The chemical problem at this site on an archaeal HEAT repeat domain-containing protein was one of mixed character. Its largely helical surface set aromatic and aliphatic side chains among arginines, a glutamate and small polar groups, so a nanobody had to cover the nonpolar patches without leaving nearby charges short of partners. All structures were computed, and the effect of every swap came from comparing how a predictive model scored the interfaces, with nothing measured.

The target sequence was: MKKKRSEMDEVTLILWDLKCDDWTVRQNAVSRIGRITDSAVLADLISRIHSEKWYVREMVAAGIRSITDSGLSEPLKAGLTATDACIRNACARALGIMRCRTAEDLLKRAAEDPDSRVSRTARTSLELIHNGGPR

The starting nanobody was: QVQLQESGGGLVQAGGSLRLSCAASGSISDFAIMGWYRQAPGKLRELVAAIFDSGGADYADSVKGRFTISRDNAKNTVYLQMNSLKAEDTAVYYCNAFSVIRGRGSNYWGQGTQVTVSS

Residues were numbered sequentially along each chain, without an antibody numbering scheme. Each variant was made from the best design so far and compared with it.

## Positions 58 and 104

The first variant had isoleucine in place of both Asp58 in CDR2 and Arg104 in CDR3. The aspartate had formed a salt bridge with the target's Arg26, while the arginine had only grazed its Ser31. Predicted binding was improved, and both swaps were kept. Ile58 lay against the target's Trp23, Trp54 and Tyr55, whereas Ile104 remained peripheral. Covering this aromatic cluster probably outweighed the lost ion pair, although removing a positive charge near an arginine-rich surface may also have helped.

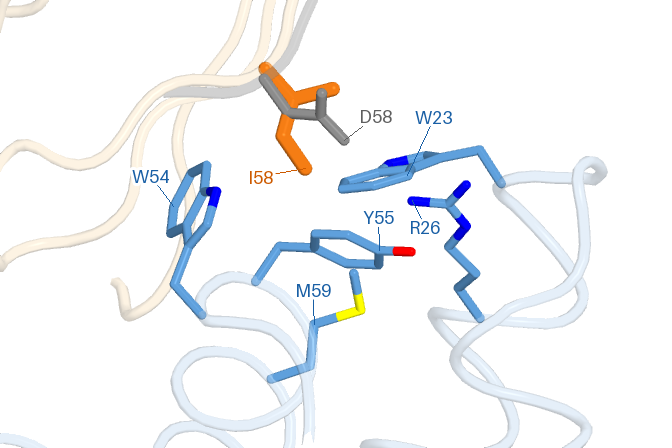
Isoleucine in place of Asp58, beside the target's Trp23, Arg26, Trp54 and Tyr55, with the old side chain gray, the new one orange and target residues blue. In every panel, a dashed line is a polar contact in that particular model; the text counts only contacts that most of the models share.

## Positions 52 and 98

Glycine was put in place of Phe52 in CDR2 and Phe98 in CDR3. The first ring had rested on the target's Trp54, Glu58 and Met59, the second on its Gln27 and Val30. This variant was predicted to bind far more weakly, and the model could not place it with confidence. Deleting both rings presumably removed much of the buried surface and loosened the loops, though their separate shares were unknown.

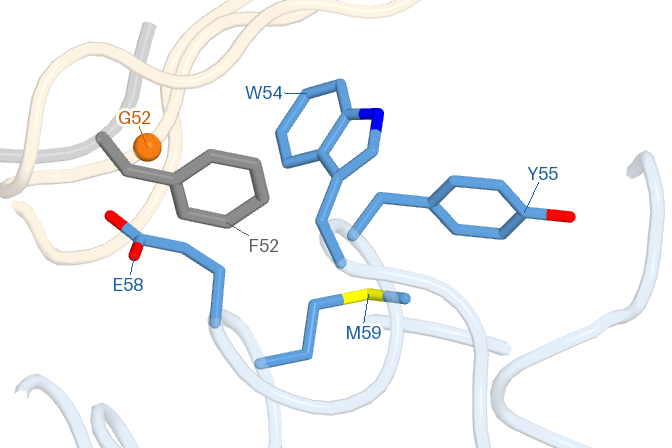
Glycine in place of Phe52, with the target's Trp54, Tyr55, Glu58 and Met59.

## Positions 32 and 53

Isoleucine in place of Ala32 in CDR1 was paired with asparagine in place of Asp53 in CDR2. The alanine had touched the target's Ala62 and Arg65, and the aspartate had formed a salt bridge with that arginine while lying near the like-charged Glu58. The pair was predicted to impair binding severely. Ile32 retained the alanine's partners, but Asn53 hardly reached Arg65. Loss of the ion pair was a likely cause, with crowding by the branched isoleucine another possibility.

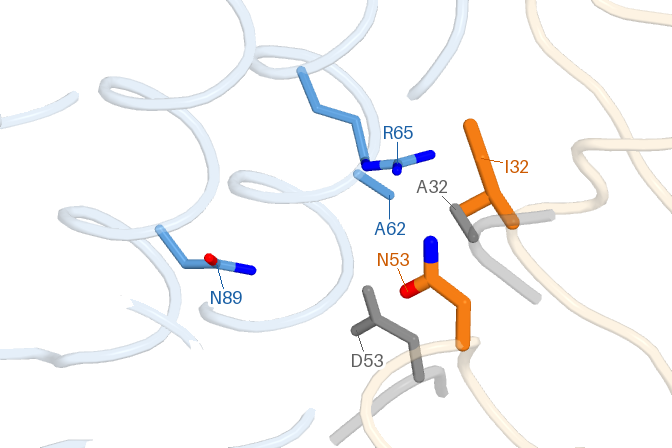
Isoleucine in place of Ala32 and asparagine in place of Asp53, with the target's Ala62, Arg65 and Asn89.

## Position 57

The next variant carried leucine in place of Ala57, a CDR2 residue in slight contact with the target's Trp54. It was markedly inferior by the score. Leucine made no more of that contact, and elsewhere the binder's Ala50 left the target's Trp23 while its Asp53 settled against Arg65. The larger side chain may have displaced the loop, but these modest shifts did not explain so large a loss.

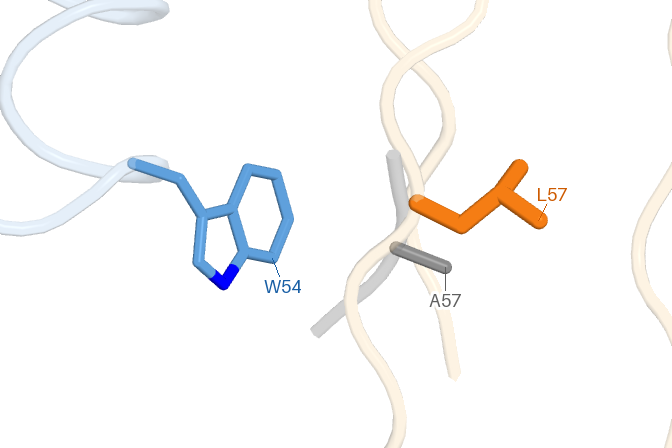
Leucine in place of Ala57, next to the target's Trp54.

## Positions 52 and 54

Two CDR2 swaps were combined: leucine in place of Phe52, which had covered the target's Trp54, Glu58 and Met59, and aspartate in place of Ser54, which had hydrogen-bonded to that glutamate. Predicted binding was sharply reduced. No reliable arrangement of the complex emerged, so any explanation rested on chemistry. Leucine lacked the ring's broad face, and aspartate would have set one carboxylate against another.

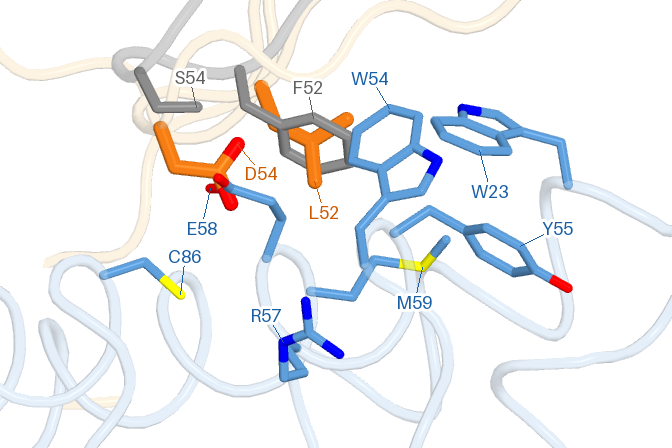
Leucine in place of Phe52 and aspartate in place of Ser54, laid onto the earlier design's pose near the target's Trp54, Tyr55, Glu58 and Met59.

## Position 98

Serine in place of Phe98 altered only the CDR3 residue that had lain on the target's Gln27 and Val30. The nanobody was predicted to bind much more weakly, and its position on the target became uncertain. This single swap showed that the prediction depended on Phe98, probably because a small polar side chain could neither cover the valine nor support the loop as the ring had.

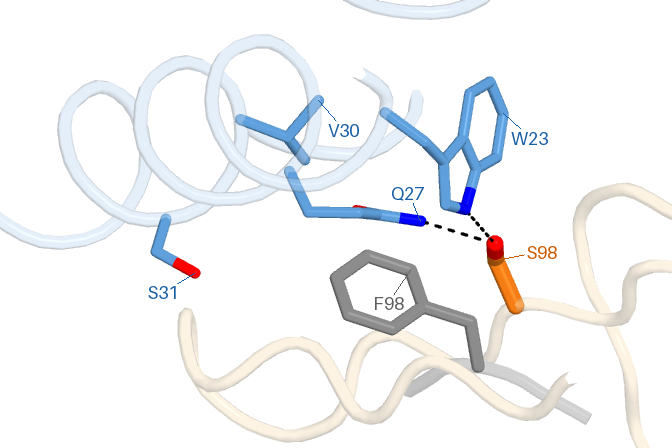
Serine in place of Phe98, with the target's Trp23, Gln27, Val30 and Ser31.

## Position 54

Glutamate in place of Ser54 replaced the hydroxyl that had bonded to the target's Glu58. The swap was predicted to impair binding greatly. The new side chain packed against and hydrogen-bonded to the target's Asn89, and the residue gained a backbone hydrogen bond with Arg117, but its charge sat close to Glu58. The binder's Ala32 also lost the target's Ala62. Repulsion where a hydrogen bond had been seemed to outweigh the new contacts, consistent with the earlier variant bearing aspartate here.

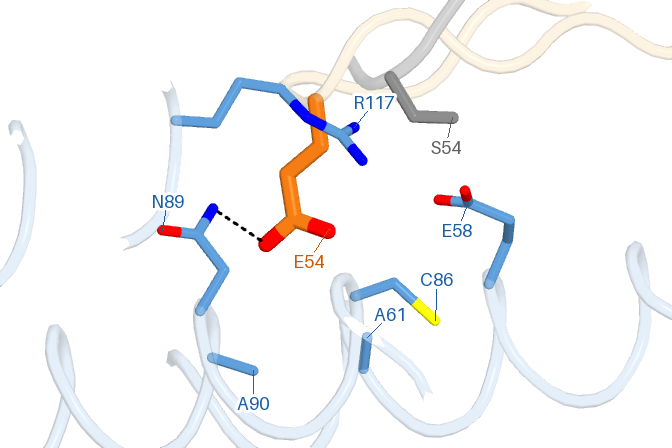
Glutamate in place of Ser54, among the target's Glu58, Asn89 and Arg117.

## Position 31

In CDR1, methionine was put in place of Phe31, which had only skimmed the target's Arg65. The variant was superior by the score and became the best design so far. Methionine itself made equally little contact, but its surroundings changed. The binder's Ser29 gained a backbone hydrogen bond with Arg65, while its Asp30 lost a salt bridge to that residue. The binder's Tyr37 and Val100 also packed on the target's Trp23 and Val30, respectively. The benefit was therefore probably indirect, arising from a small adjustment in fit.

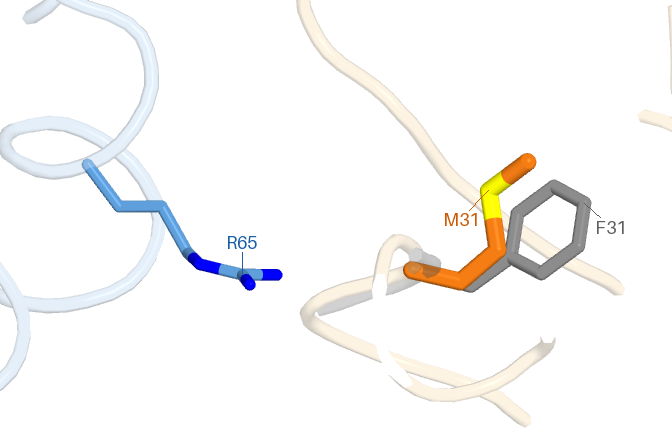
Methionine in place of Phe31, beside the target's Arg65.

## Positions 52 and 100

Valine in place of Phe52 accompanied leucine in place of Val100 in CDR3. The ring had spanned the target's Trp54, Glu58 and Met59, and Val100 had met its Val30, Ser31 and Ser66. Predicted binding was heavily reduced. Leu100 kept the same neighbors, whereas Val52 reached only Glu58, and the binder's Ser29 and Ala32 lost contacts in CDR1. Uncovering the tryptophan and methionine was the likelier cause, although Phe52 was never changed alone.

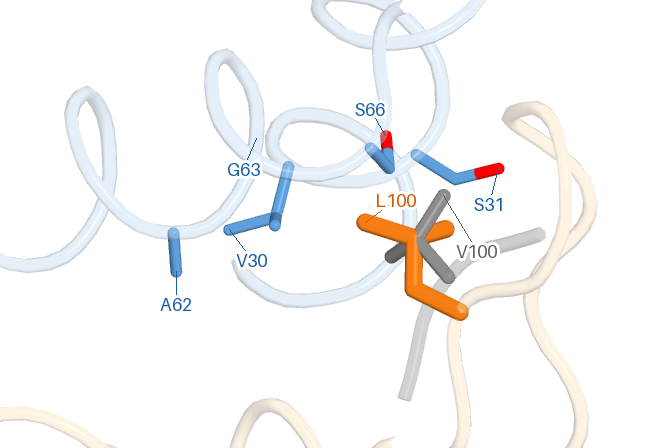
Leucine in place of Val100, with the target's Val30, Ser31, Ala62 and Ser66.

## Position 29

Arginine was introduced in place of Ser29, the CDR1 residue with a backbone hydrogen bond to the target's Arg65. Predicted binding was essentially unchanged, and the serine was retained. Arg29 found no lasting partner on the target, suggesting that this position lay at the rim and that its hydrogen bond had counted for little.

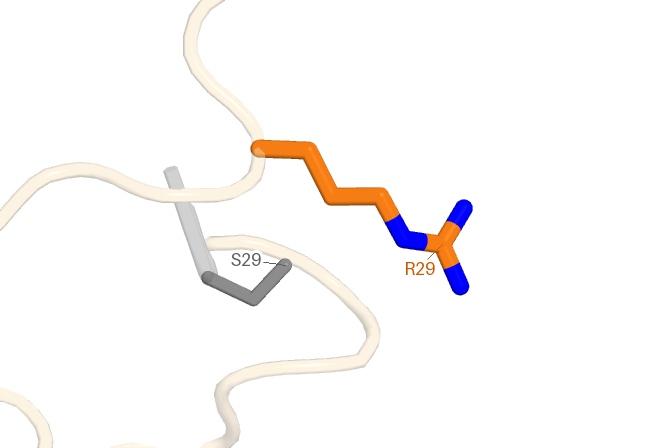
Arginine in place of Ser29, with the old binder laid onto the new pose and no target residue near enough to draw.

## Positions 31 and 50

This variant had tryptophan in place of Met31, which had brushed the target's Arg65, and valine in place of Ala50 in CDR2, which had touched its Trp23. It was predicted to bind more tightly, and both swaps were carried forward. Trp31 packed against the target's Arg65 and Arg93 and made a backbone hydrogen bond with the former. Val50 stayed on Trp23, although the binder's Tyr37 no longer packed there. A broad, electron-rich indole suits arginine side chains and plausibly drove the gain, but the extra bulk of valine could have contributed.

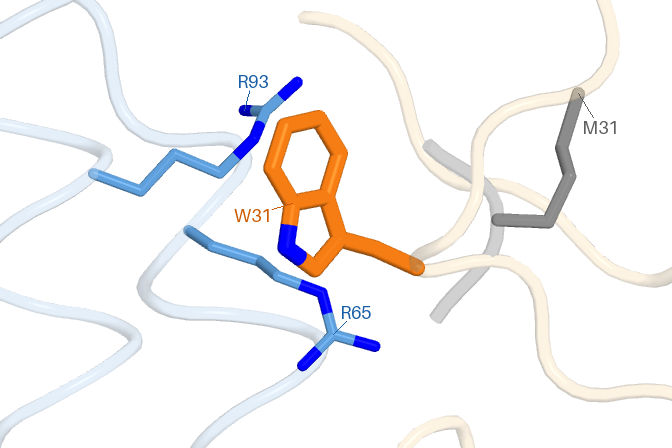
Tryptophan in place of Met31, with the target's Arg65 and Arg93.

## Positions 58 and 104 again

Tyrosine in place of Ile58 was combined with valine in place of Ile104. The former isoleucine had lain on the target's Trp23, Trp54 and Tyr55, and the latter had barely met its Ser31. The combination was predicted to improve binding and became the best design so far. Tyr58 preserved the aromatic contacts and added a hydrogen bond to the target's Arg26, apparently uniting the advantages of isoleucine and aspartate. Val104 remained marginal, but its neighbor Gly103 gained a backbone hydrogen bond with the target's Ser66, so either swap may have helped.

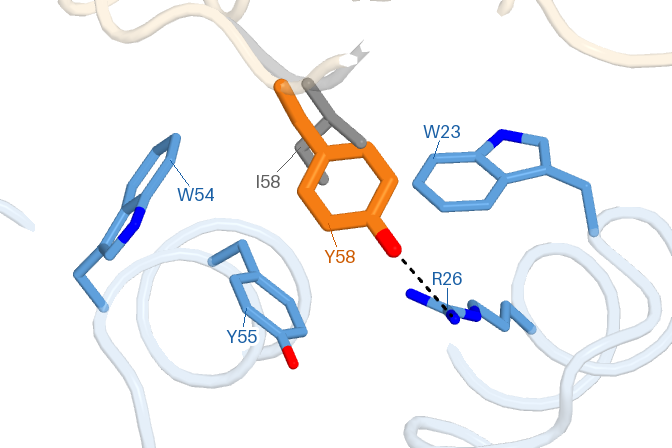
Tyrosine in place of Ile58, among the target's Trp23, Arg26, Trp54 and Tyr55.

## Positions 96 and 101

Within CDR3, serine was put in place of Asn96 and leucine in place of Ile101, which had lightly touched the target's Gln27 and Ser66, respectively. The variant was about level by the score and was not adopted. Ser96 made no consistent contact, and Leu101 stayed at the edge of Ser66. Both positions appeared tolerant, even though the binder's Asp53 lost a salt bridge to the target's Arg117 and its Gly103 lost the bond to Ser66.

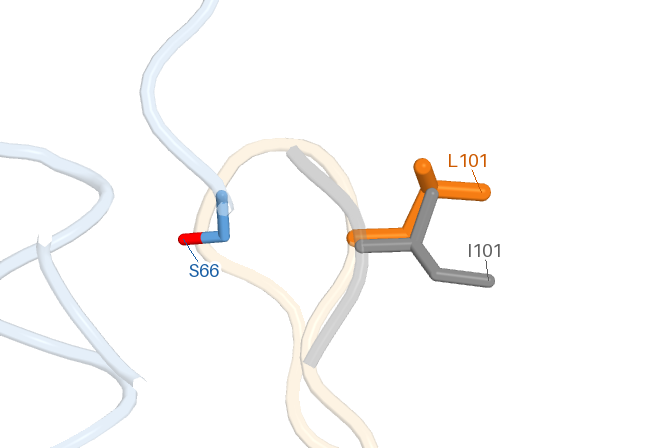
Leucine in place of Ile101, near the target's Ser66.

## Positions 56 and 58

Arginine in place of Gly56 came with glycine in place of Tyr58, both in CDR2. Gly56 had grazed the target's Trp54, while the tyrosine had engaged its aromatic cluster and Arg26. Predicted binding hardly changed, and neither swap was kept. Gly58 gave up nearly all the tyrosine's contacts, but Arg56 packed on the target's Trp54 and formed salt bridges with Glu58 and Asp84, despite the positive Arg57 nearby. These gains may have offset the missing ring.

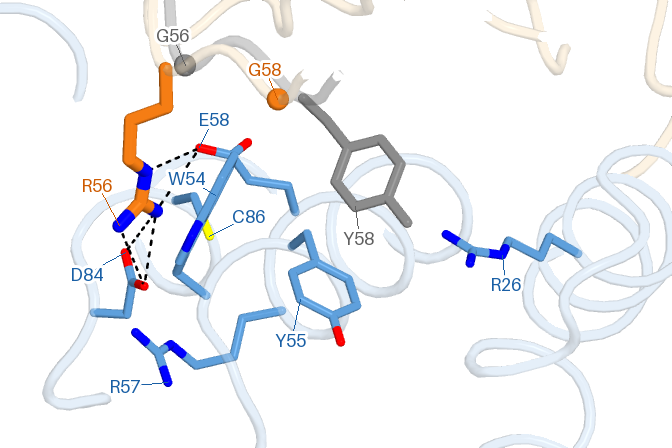
Arginine in place of Gly56 and glycine in place of Tyr58, with the target's Arg26, Trp54, Arg57, Glu58 and Asp84.

## Positions 31 and 58

Phenylalanine in place of Trp31 and aspartate in place of Tyr58 restored two starting residues. In the best design so far, the tryptophan had lain against the target's Arg65, Asn89, Arg93 and Thr121, and the tyrosine had bridged its aromatic cluster and Arg26. The variant was predicted to bind more weakly. Phe31 and Asp58 scarcely reached Arg65 and Arg26, respectively, and CDR3 lost its backbone bonds to the target's Ser66. The binder's Asp30 regained salt bridges with Arg65 and Arg93, but these apparently could not replace the lost packing.

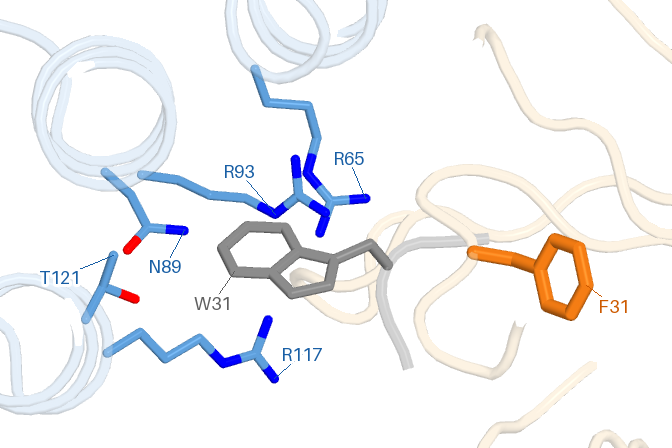
Phenylalanine in place of Trp31, with the target's Arg65, Asn89, Arg93 and Thr121.

## Position 103

Proline was put in place of Gly103, whose backbone had hydrogen-bonded to the target's Arg35 and Ser66 from CDR3. The variant was far inferior by the score. Pro103 held no stable contact, and the binder's Arg102 and Gly105 lost their backbone bonds to the target's Ser66 and Ser31. Proline, which restricts backbone angles and lacks an amide hydrogen, probably disrupted the shape of this whole stretch.

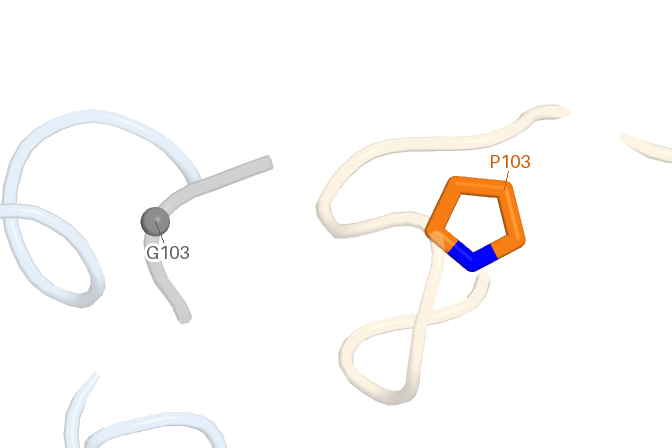
Proline in place of Gly103, with the old binder laid onto the new pose and no target residue within drawing range.

The best design overall was the variant that introduced Tyr58 and Val104, which also carried Trp31 and Val50. It was predicted to bind far more tightly than the starting nanobody, with a confidently modelled interface.

Its sequence was: QVQLQESGGGLVQAGGSLRLSCAASGSISDWAIMGWYRQAPGKLRELVAVIFDSGGAYYADSVKGRFTISRDNAKNTVYLQMNSLKAEDTAVYYCNAFSVIRGVGSNYWGQGTQVTVSS

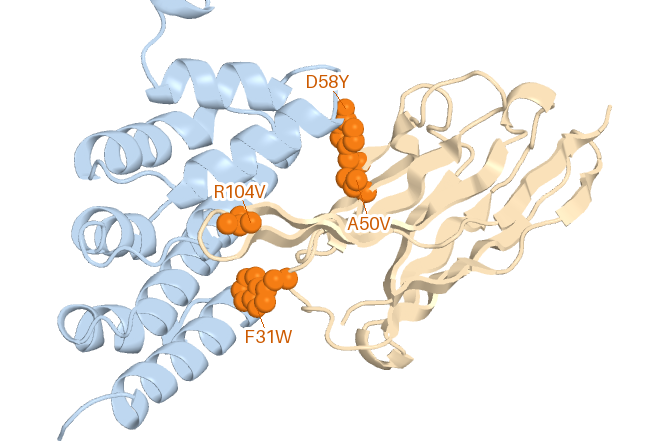
The whole final complex, with the target pale blue, the binder pale orange and side chains that differ from the start as orange spheres.

Taken together, the predictions favored large aromatic side chains at the main contacts: the binder's Phe98 on the target's Gln27 and Val30, Phe52 on Trp54 and Met59, and Trp31 against Arg65 and Arg93. At binder position 58 they favored tyrosine, which met both the aromatic cluster and Arg26, though glycine there with arginine at 56 scored similarly. The binder's Tyr37, Leu47 and Val50 supplied hydrophobic cover for the target's Trp23.

Around this core, the preferred binder residues were a small neutral hydrogen-bond donor at 54 facing the target's Glu58, an aspartate at 53 for its Arg65, alanines at 32 and 57, and glycine at 103 to preserve the CDR3 backbone contacts. Positions 29, 96 and 101 tolerated the swaps tried. The predictions argued against shrinking Phe52 or Phe98, placing an acid at 54, enlarging 57 or putting proline at 103.